# Substitutions in a minibinder against a RimJ/RimL-family N-acetyltransferase

The surface covered by the binder was largely helical, with nonpolar side chains at its centre, strands to one side and arginines around the rim. It belonged to a RimJ/RimL-family protein N-acetyltransferase from Streptosporangiales.

Target sequence: MVLIAHLETRQVALQPAEAADGLSFYQLLLRLGLHSLPSMESFLKSFEERPETLAAVFAIRLRENGELLGFGSLQERDRAGHIQVGLFMETERVRRGVGAEAMMLLVNYAFAVWPELRKVYFLTTDASLPRFGSALLATPREASLPAHVFFRGRLWDLHFYAVGRGEWERVGARLLGRLAGVAGV

Starting binder, 63 residues: MLTLSEFKRLARRLFKKYGIDDEDLDFFMEFLERIFEEPGDDDEITYEEFEFLFRIFLAFLNF

Modelled complex:
């Protein structure tokens, strides 16, 4: 199956991030309450230089009005055929479901751009899945590291979820096509 | 294969089971409707597709 590298649905657009976006991204990370951030100066330098470990960064915008919703990253691409996705959005500013669409765009982009990838990981904490972790984790979860991440004054479990290329090609790509309007254009 | 109406009923039962408030359910219903906006010959989705959507949505419910 040949994947199309969609960068937008009807609701959400991914725009490749430029150096000027680094400040907005850092400010978002501060508002999200991450306690282990580097200095702003160090972050901006790293963001501009784009080390190999940072394969792609996108600004995520609402198509309706151009509102910046957050940022998405693809990082730690490995020869073993996996990559990590990061999604950074404030919940009070984003209609729910929009984050899921942004995640689907990022996963699709990874599989479309790097044909050797077999697996996309996303890392979440209990702060993101407080009541539904056990119920939603009935689907395959690759790993959980108890009390692994410290932020917002407490320790959180870190969860590794995987989306495989096979599953994406079987169900994810079709669903994304519906959200992008490709079949109906 | 289930229709949009059947999936909406399933979603209501799942959200009630897990104690998720009605605002979040409304957002999920809108997400489902966006999937069905172009129904054509494939106006149904599979249970596997629904399960995938539900998993993805709930992973970001509190984002």
């Amino acid at each position: 199956m040949v994947l199309i590298a969609h960068l937008e649905t009807r609701q959400v657009a991914l725009q490749p991030a430029e150096a000027a976006d680094g400040l907005s991204f850092y400010q978002l990370l501060l508002r999200l309450g991450l306690h282990s951030l580097p200095s702003m100066e160090s972050f901006l330098k790293s963001f501009e230089e784009r080390p190999e470990t940072l394969a792609a960064v996108f600004a995520i915008r609402l198509r309706e009005n151009g509102e910046l919703l957050g940022f998405g990253s693809l990082q730690e691409r490995d020869r073993a055929g996996h990559i990590q996705v990061g999604l950074f959005m404030e919940t009070e500013r984003v209609r729910r479901g929009v984050g899921a669409e942004a995640m689907m765009l990022l996963v699709n982009y990874a599989f479309a751009v790097w044909p050797e990838l077999r697996k996309v990981y996303f890392l979440t904490t209990d702060a993101s899945l407080p009541r539904f972790g056990s119920a939603l984790l009935a689907t395959p979860r690759e790993a959980s590291l108890p009390a692994h991440v410290f932020f917002r004054g407490r320790l959180w479990d870190l969860h590794f979820y995987a989306v495989g290329r096979g599953e994406w090609e079987r169900v994810g790509a079709r669903l994304l096509g519906r959200l992008a309007g490709v079949a109906g254009v | 294969m289930l229709t949009l109406s059947e999936f909406k009923r399933l979603a209501r039962r799942l959200f009630k089971k897990y104690g998720i408030d009605d605002e979040d359910l409304d957002f999920f219903m809108e997400f489902l409707e966006r999937i069905f906006e172009e129904p054509g010959d494939d106006d149904e989705i599979t249970y596997e597709e629904f399960e995938f959507l539900f998993r993805i949505f709930l992973a970001f419910l509190n984002f």

All structures and binding effects were predicted by modelling, and none is an experimental observation. Each mutant was made from the best design up to that point, termed the baseline, and compared with it.

## 1. Glutamate 49 to leucine

Glu49, in the binder's third helix, lay against target Val171 and Leu175 and formed a salt bridge with Arg174. Carrying leucine here, the binder was predicted to interact more weakly than the baseline, which was retained. The mutant could not be placed reliably on the target, so its contacts were unknown. Loss of the charge pairing was a plausible cause.

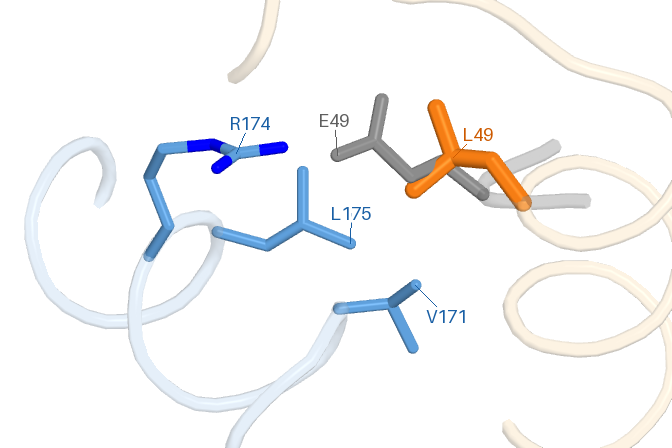
Glutamate 49 to leucine beside target Val171, Arg174 and Leu175, with the old side chain in gray, the new in orange and target residues in blue. These views use one predicted model apiece and draw its polar contacts as dashes; the text counts only contacts that most of the models share.

## 2. Phenylalanine 52 to asparagine

Phe52, one turn further along, sat among target Val163, Glu167, Trp168, Val171 and Gly172. The asparagine variant was predicted to be a far weaker binder and was discarded. Again, no dependable binding pose emerged. A small polar amide was probably a poor replacement for a ring in this mostly nonpolar pocket.

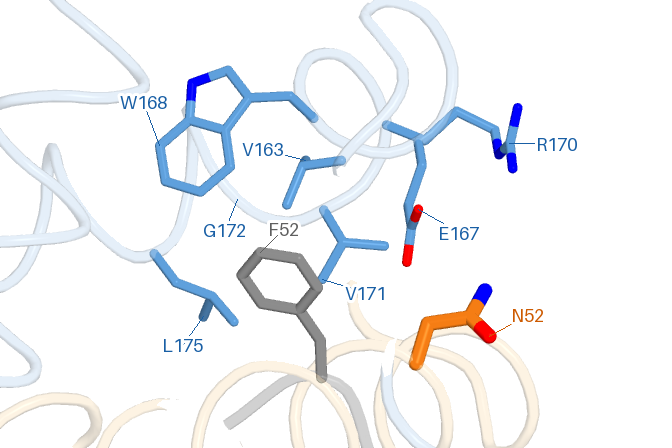
Phenylalanine 52 to asparagine, with target Val163, Glu167, Trp168, Val171 and Gly172.

## 3. Alanine 59 to phenylalanine

Ala59, late in the third helix, touched only target Phe122. The phenylalanine variant's predicted affinity increased, and it became the baseline. The ring reached beyond Phe122 to Leu136 and Tyr161, apparently filling hydrophobic space that a methyl group had left empty. Binder Phe31 and Leu53 also gained contact with target Met104.

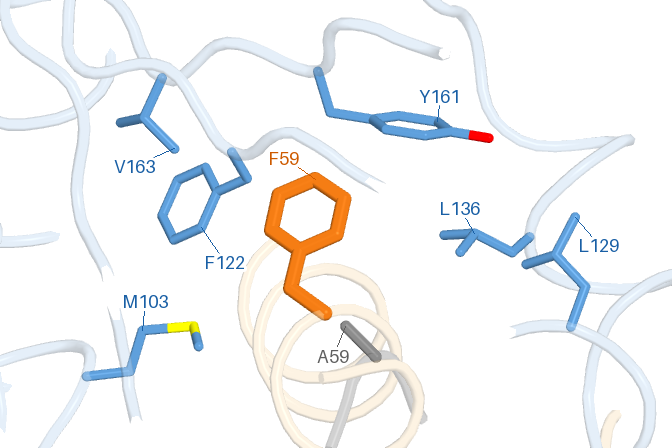
Alanine 59 to phenylalanine, with target Phe122, Leu136 and Tyr161.

## 4. Phenylalanine 36 to glutamate

Phe36, in the second helix, only grazed target Arg178. When glutamate was introduced, predicted binding declined, and the substitution was dropped. Glu36 made no lasting contact with the target, and binder Arg34 lost its backbone hydrogen bond to target Arg10. The phenylalanine may have supported the binder's own fold, although the contacts could not establish this.

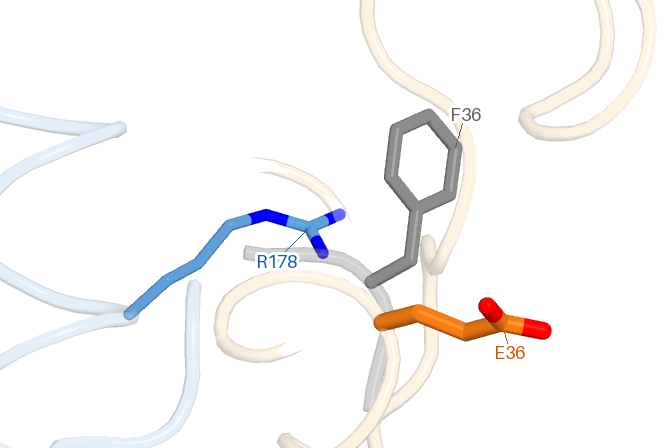
Phenylalanine 36 to glutamate, with target Arg178.

## 5. Arginine 34 to glutamate, phenylalanine 52 to tyrosine, phenylalanine 59 to leucine and asparagine 62 to alanine

Binder Arg34, in the second helix, contacted target Arg10 and Gln11 and paired with Glu101. Phe52 and Phe59 occupied their pockets, and Asn62 rested on target Ser128. The predicted consequence was greatly weakened binding, so the baseline stood.

Glu34 formed a salt bridge with target Arg10 but lay near the like-charged Glu101. Tyr52 exchanged target Val163 for Leu175, Leu59 no longer reached Leu136, and Ala62 touched Leu129. Repulsion and poorer pocket filling may both have contributed, but their effects were inseparable.

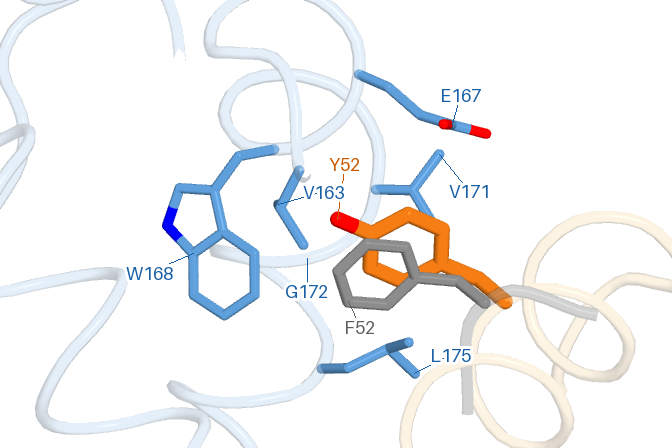
Phenylalanine 52 to tyrosine, with target Val163, Glu167, Trp168, Val171 and Leu175.

## 6. Phenylalanine 27 to aspartate and glutamate 38 to glycine

Phe27, in the second helix, leaned on target Arg95 and Arg96, while Glu38, in the following loop, paired with target Arg10. With both substitutions, the binder formed a stronger predicted interaction and replaced the baseline. Asp27 lay against Arg96 and hydrogen-bonded to its backbone, whereas Gly38 made no persistent contact. An acid plausibly suited this basic target loop, though neither substitution was tested alone.

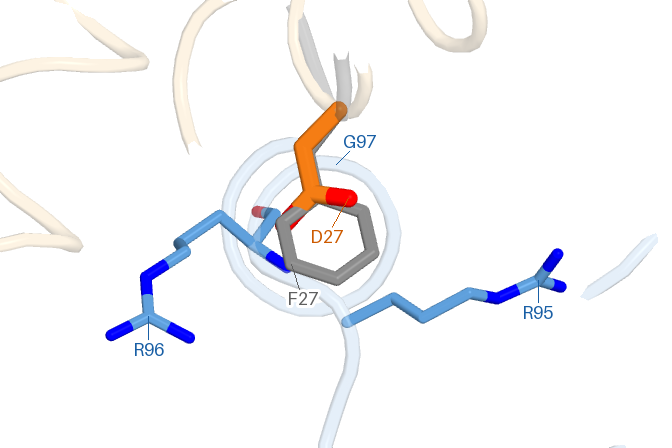
Phenylalanine 27 to aspartate, with target Arg95, Arg96 and Gly97.

## 7. Isoleucine 35 to valine

Ile35, in the second helix, contacted target Leu175 and Leu179 and made a backbone hydrogen bond with Arg178. The valine variant was essentially no different in predicted binding, and isoleucine was kept. Val35 preserved the hydrogen bond and the Leu179 contact, and rested on Arg178 instead of Leu175. The site seemed to tolerate a slightly smaller nonpolar residue.

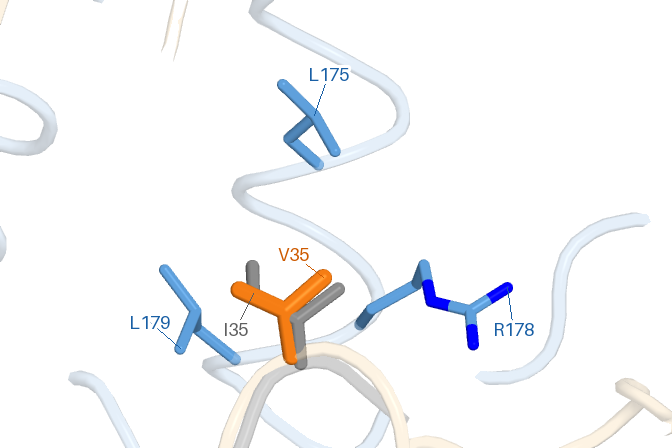
Isoleucine 35 to valine, with target Leu175, Arg178 and Leu179.

## 8. Asparagine 62 to glutamine

Asn62, at the end of the third helix, now made only marginal contact with target Ser128. The glutamine variant's computed affinity was roughly maintained, and the baseline was unchanged. The longer amide likewise only brushed Ser128, apparently finding no new partner.

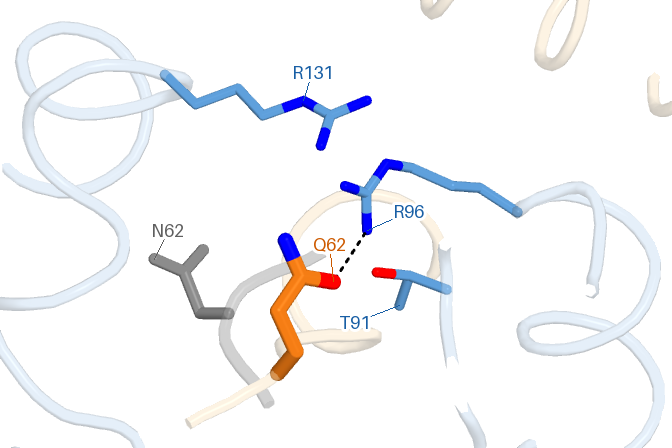
Asparagine 62 to glutamine, with the old binder laid onto the new pose and target Thr91, Arg96 and Arg131 drawn.

## 9. Phenylalanine 63 to glutamine

Phe63, the binder's last residue, scarcely touched target Thr91 in this baseline. When it was replaced by glutamine, predicted binding improved, and the substitution was carried forward. Gln63 lay against Thr91 and hydrogen-bonded to the target backbone at Phe88 and Met89. An amide could probably satisfy exposed backbone groups that a phenyl ring could not. Binder Glu30 also gained a salt bridge with target Arg96.

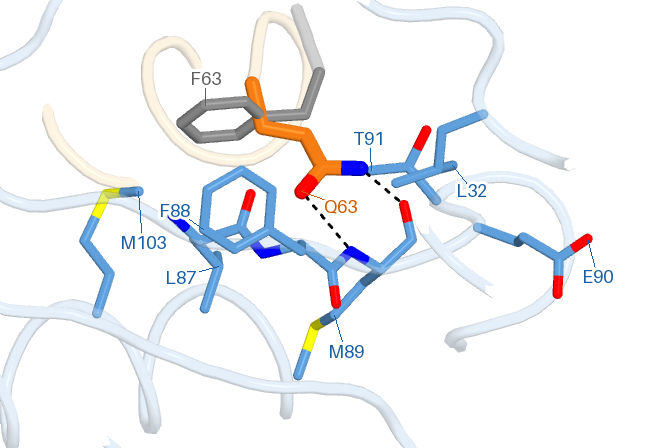
Phenylalanine 63 to glutamine, with target Phe88, Met89 and Thr91.

## 10. Arginine 34 to asparagine

Binder Arg34 contacted target Arg10 and Gln11, paired with Glu101 and hydrogen-bonded to the backbone of Arg96, close to that residue's positive charge. The modelled consequence was weakened binding, and arginine was retained. Asn34 kept only the backbone hydrogen bond to Arg10, while binder Glu23 and Asp24 lost their salt bridges to target Arg95. In this setting, the lost interactions apparently outweighed any relief from repulsion.

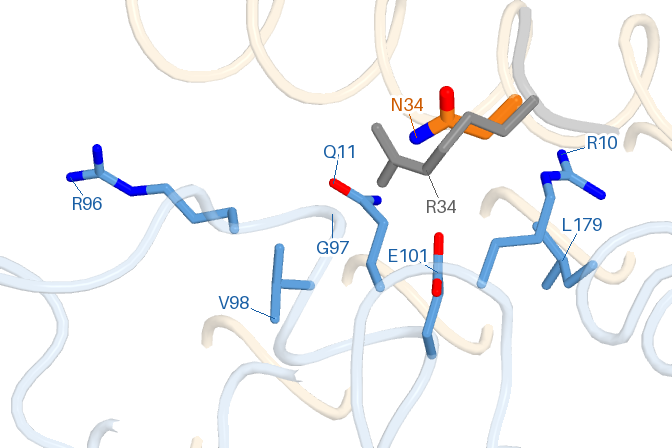
Arginine 34 to asparagine, with target Arg10, Gln11, Arg96 and Glu101.

## 11. Threonine 3 to aspartate, glutamate 30 to alanine, arginine 34 to asparagine and glutamate 49 to aspartate

Binder Thr3 had no regular target contact, Glu30 paired with target Arg96, and Arg34 held the contacts just described. Glu49 still engaged target Val171, Arg174 and Leu175. Carrying these substitutions, the binder was predicted to interact more strongly and became the baseline.

Asp3 remained out of contact, Ala30 rested on target Arg96, and Asp49 preserved the Arg174 salt bridge and the Leu175 contact. Asn34 now hydrogen-bonded to target Glu101 and the Arg96 backbone as well as to Arg10. Its value therefore appeared to depend on the surrounding sequence, although no single substitution could be credited.

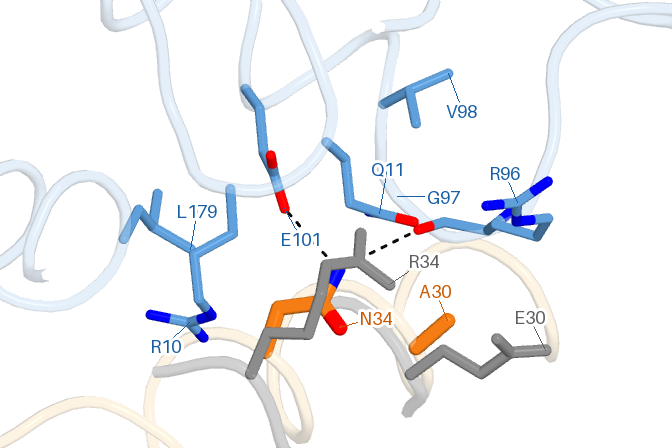
Arginine 34 to asparagine and glutamate 30 to alanine, with target Arg10, Arg96, Gly97 and Glu101.

## 12. Phenylalanine 60 to tyrosine

Phe60, in the third helix, lay against target Leu87, Thr91, Gly99 and Ala100. The tyrosine variant was predicted to bind about as well as the baseline and was not adopted. Tyr60 kept these contacts, reached Met103 and hydrogen-bonded to the target backbone at Val94. The cost of removing water from its hydroxyl may have offset that bond.

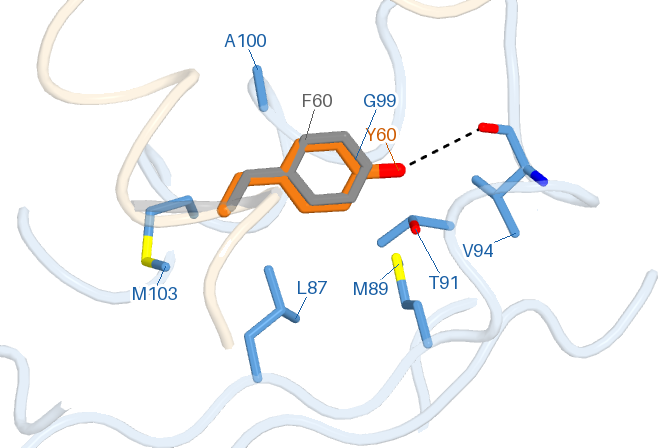
Phenylalanine 60 to tyrosine, with target Leu87, Thr91, Val94, Ala100 and Met103.

## 13. Aspartate 21 to asparagine, phenylalanine 31 to tyrosine, phenylalanine 36 to serine and glutamate 48 to tryptophan

Binder Asp21 and Phe36 grazed target Arg131 and Arg178, respectively. Phe31 covered target Ala100, Glu101 and Met104, while Glu48 touched Val171 and paired with Arg170. This variant's predicted affinity decreased, and it was set aside.

Asn21 and Tyr31 kept their predecessors' contacts, and Ser36 made a backbone hydrogen bond with target Arg178. Trp48 had no stable contact, and binder Asp42 lost its salt bridge to Arg178. The missing charge pairs offered one explanation, but the responsible substitution was not isolated.

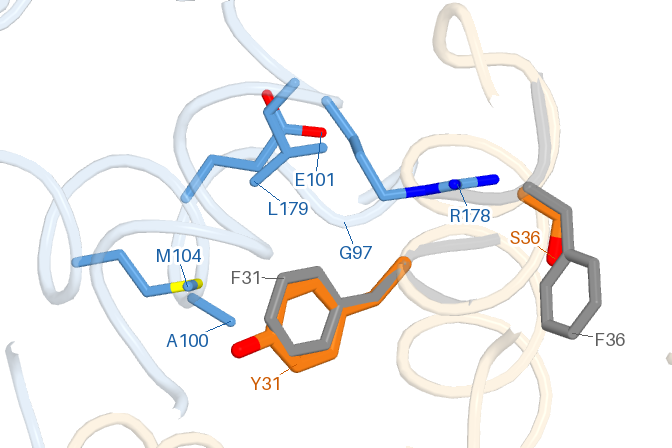
Phenylalanine 31 to tyrosine and phenylalanine 36 to serine, with target Ala100, Glu101, Met104 and Arg178.

## 14. Isoleucine 35 to arginine

Binder Ile35 still lay against target Leu175 and Leu179, with its backbone hydrogen bond to Arg178. When arginine was introduced, predicted binding declined sharply, and isoleucine stayed. Arg35 still touched the leucines but lost the hydrogen bond and brought positive charge close to target Arg174 and Arg178. Repulsion probably explained why it fared so differently from valine.

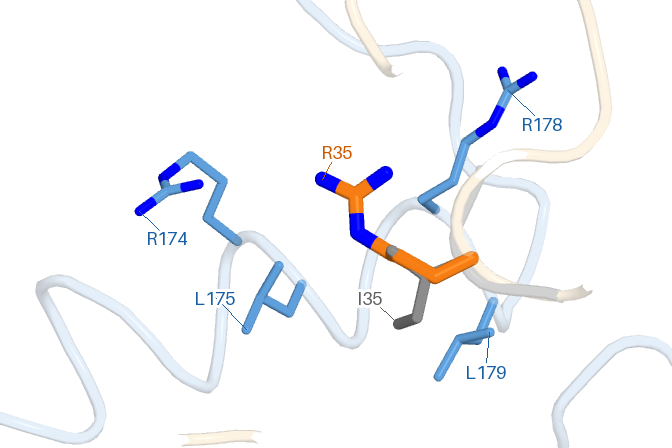
Isoleucine 35 to arginine, with target Arg174, Leu175, Arg178 and Leu179.

## 15. Glutamate 23 to glycine, alanine 30 to lysine, arginine 55 to leucine and leucine 61 to alanine

In the second helix, Glu23 paired with target Arg95 and Ala30 touched Arg96. In the third, Arg55 engaged target Thr139, Glu167 and the Ala162 backbone, while Leu61 lay on Phe132. The computed consequence was much weaker binding, and the mutant was discarded.

Gly23 and Leu55 had no lasting contacts, while Lys30 and Ala61 only brushed target Arg95 and Arg96, respectively. The combined loss of salt bridges and hydrophobic contact probably mattered, in unknown proportions.

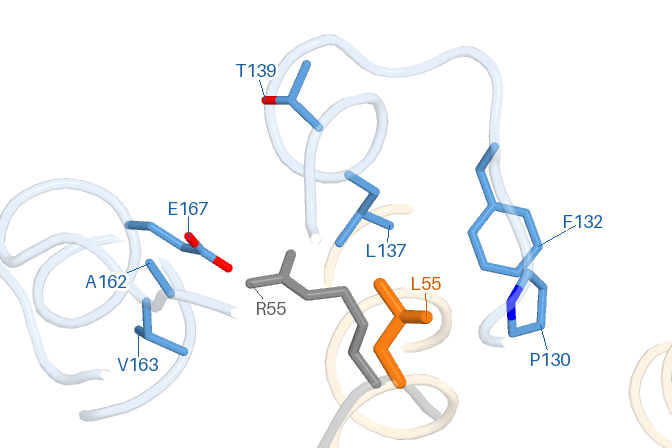
Arginine 55 to leucine, with target Thr139, Ala162 and Glu167.

## What the predictions favored

The best design was mutant 11, which also carried the substitutions of mutants 3, 6 and 9. Its predicted binding far exceeded that of the starting design, and its interface was modelled with confidence.

Final binder: MLDLSEFKRLARRLFKKYGIDDEDLDDFMAFLENIFEGPGDDDEITYEDFEFLFRIFLFFLNQ

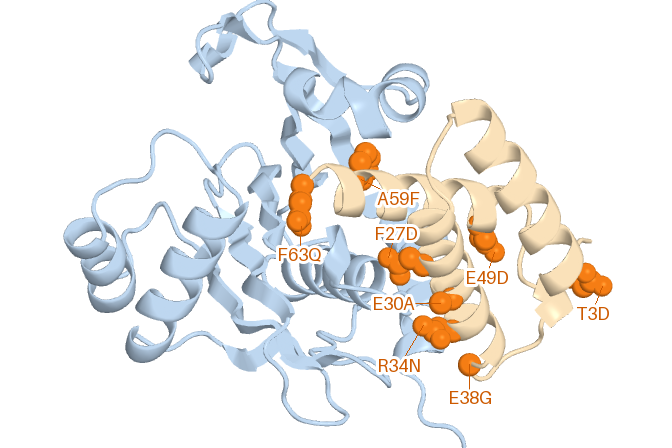
The final complex, with the target in pale blue, the binder in pale orange and side chains differing from the start as orange spheres.

The predictions favored a hydrophobic centre, with phenylalanine at binder position 52 against target Trp168 and Val171, and at 59 against Phe122, Leu136 and Tyr161. Position 60 accepted phenylalanine or tyrosine, and 35 accepted isoleucine or valine.

At the rim, they favored an acid at binder position 49 for target Arg174 and glutamine at 63 for the backbone near Met89. Acids at 23, 24, 27, 42 and 48 faced target arginines, and Arg55 paired with target Glu167, although these were not tested individually. Asn34 was favored only in combination with other substitutions.

The changes to avoid, according to the predictions, were a small polar residue at 52, positive charge at 35, and replacement of the acid at 49 by leucine or of Phe36 by glutamate.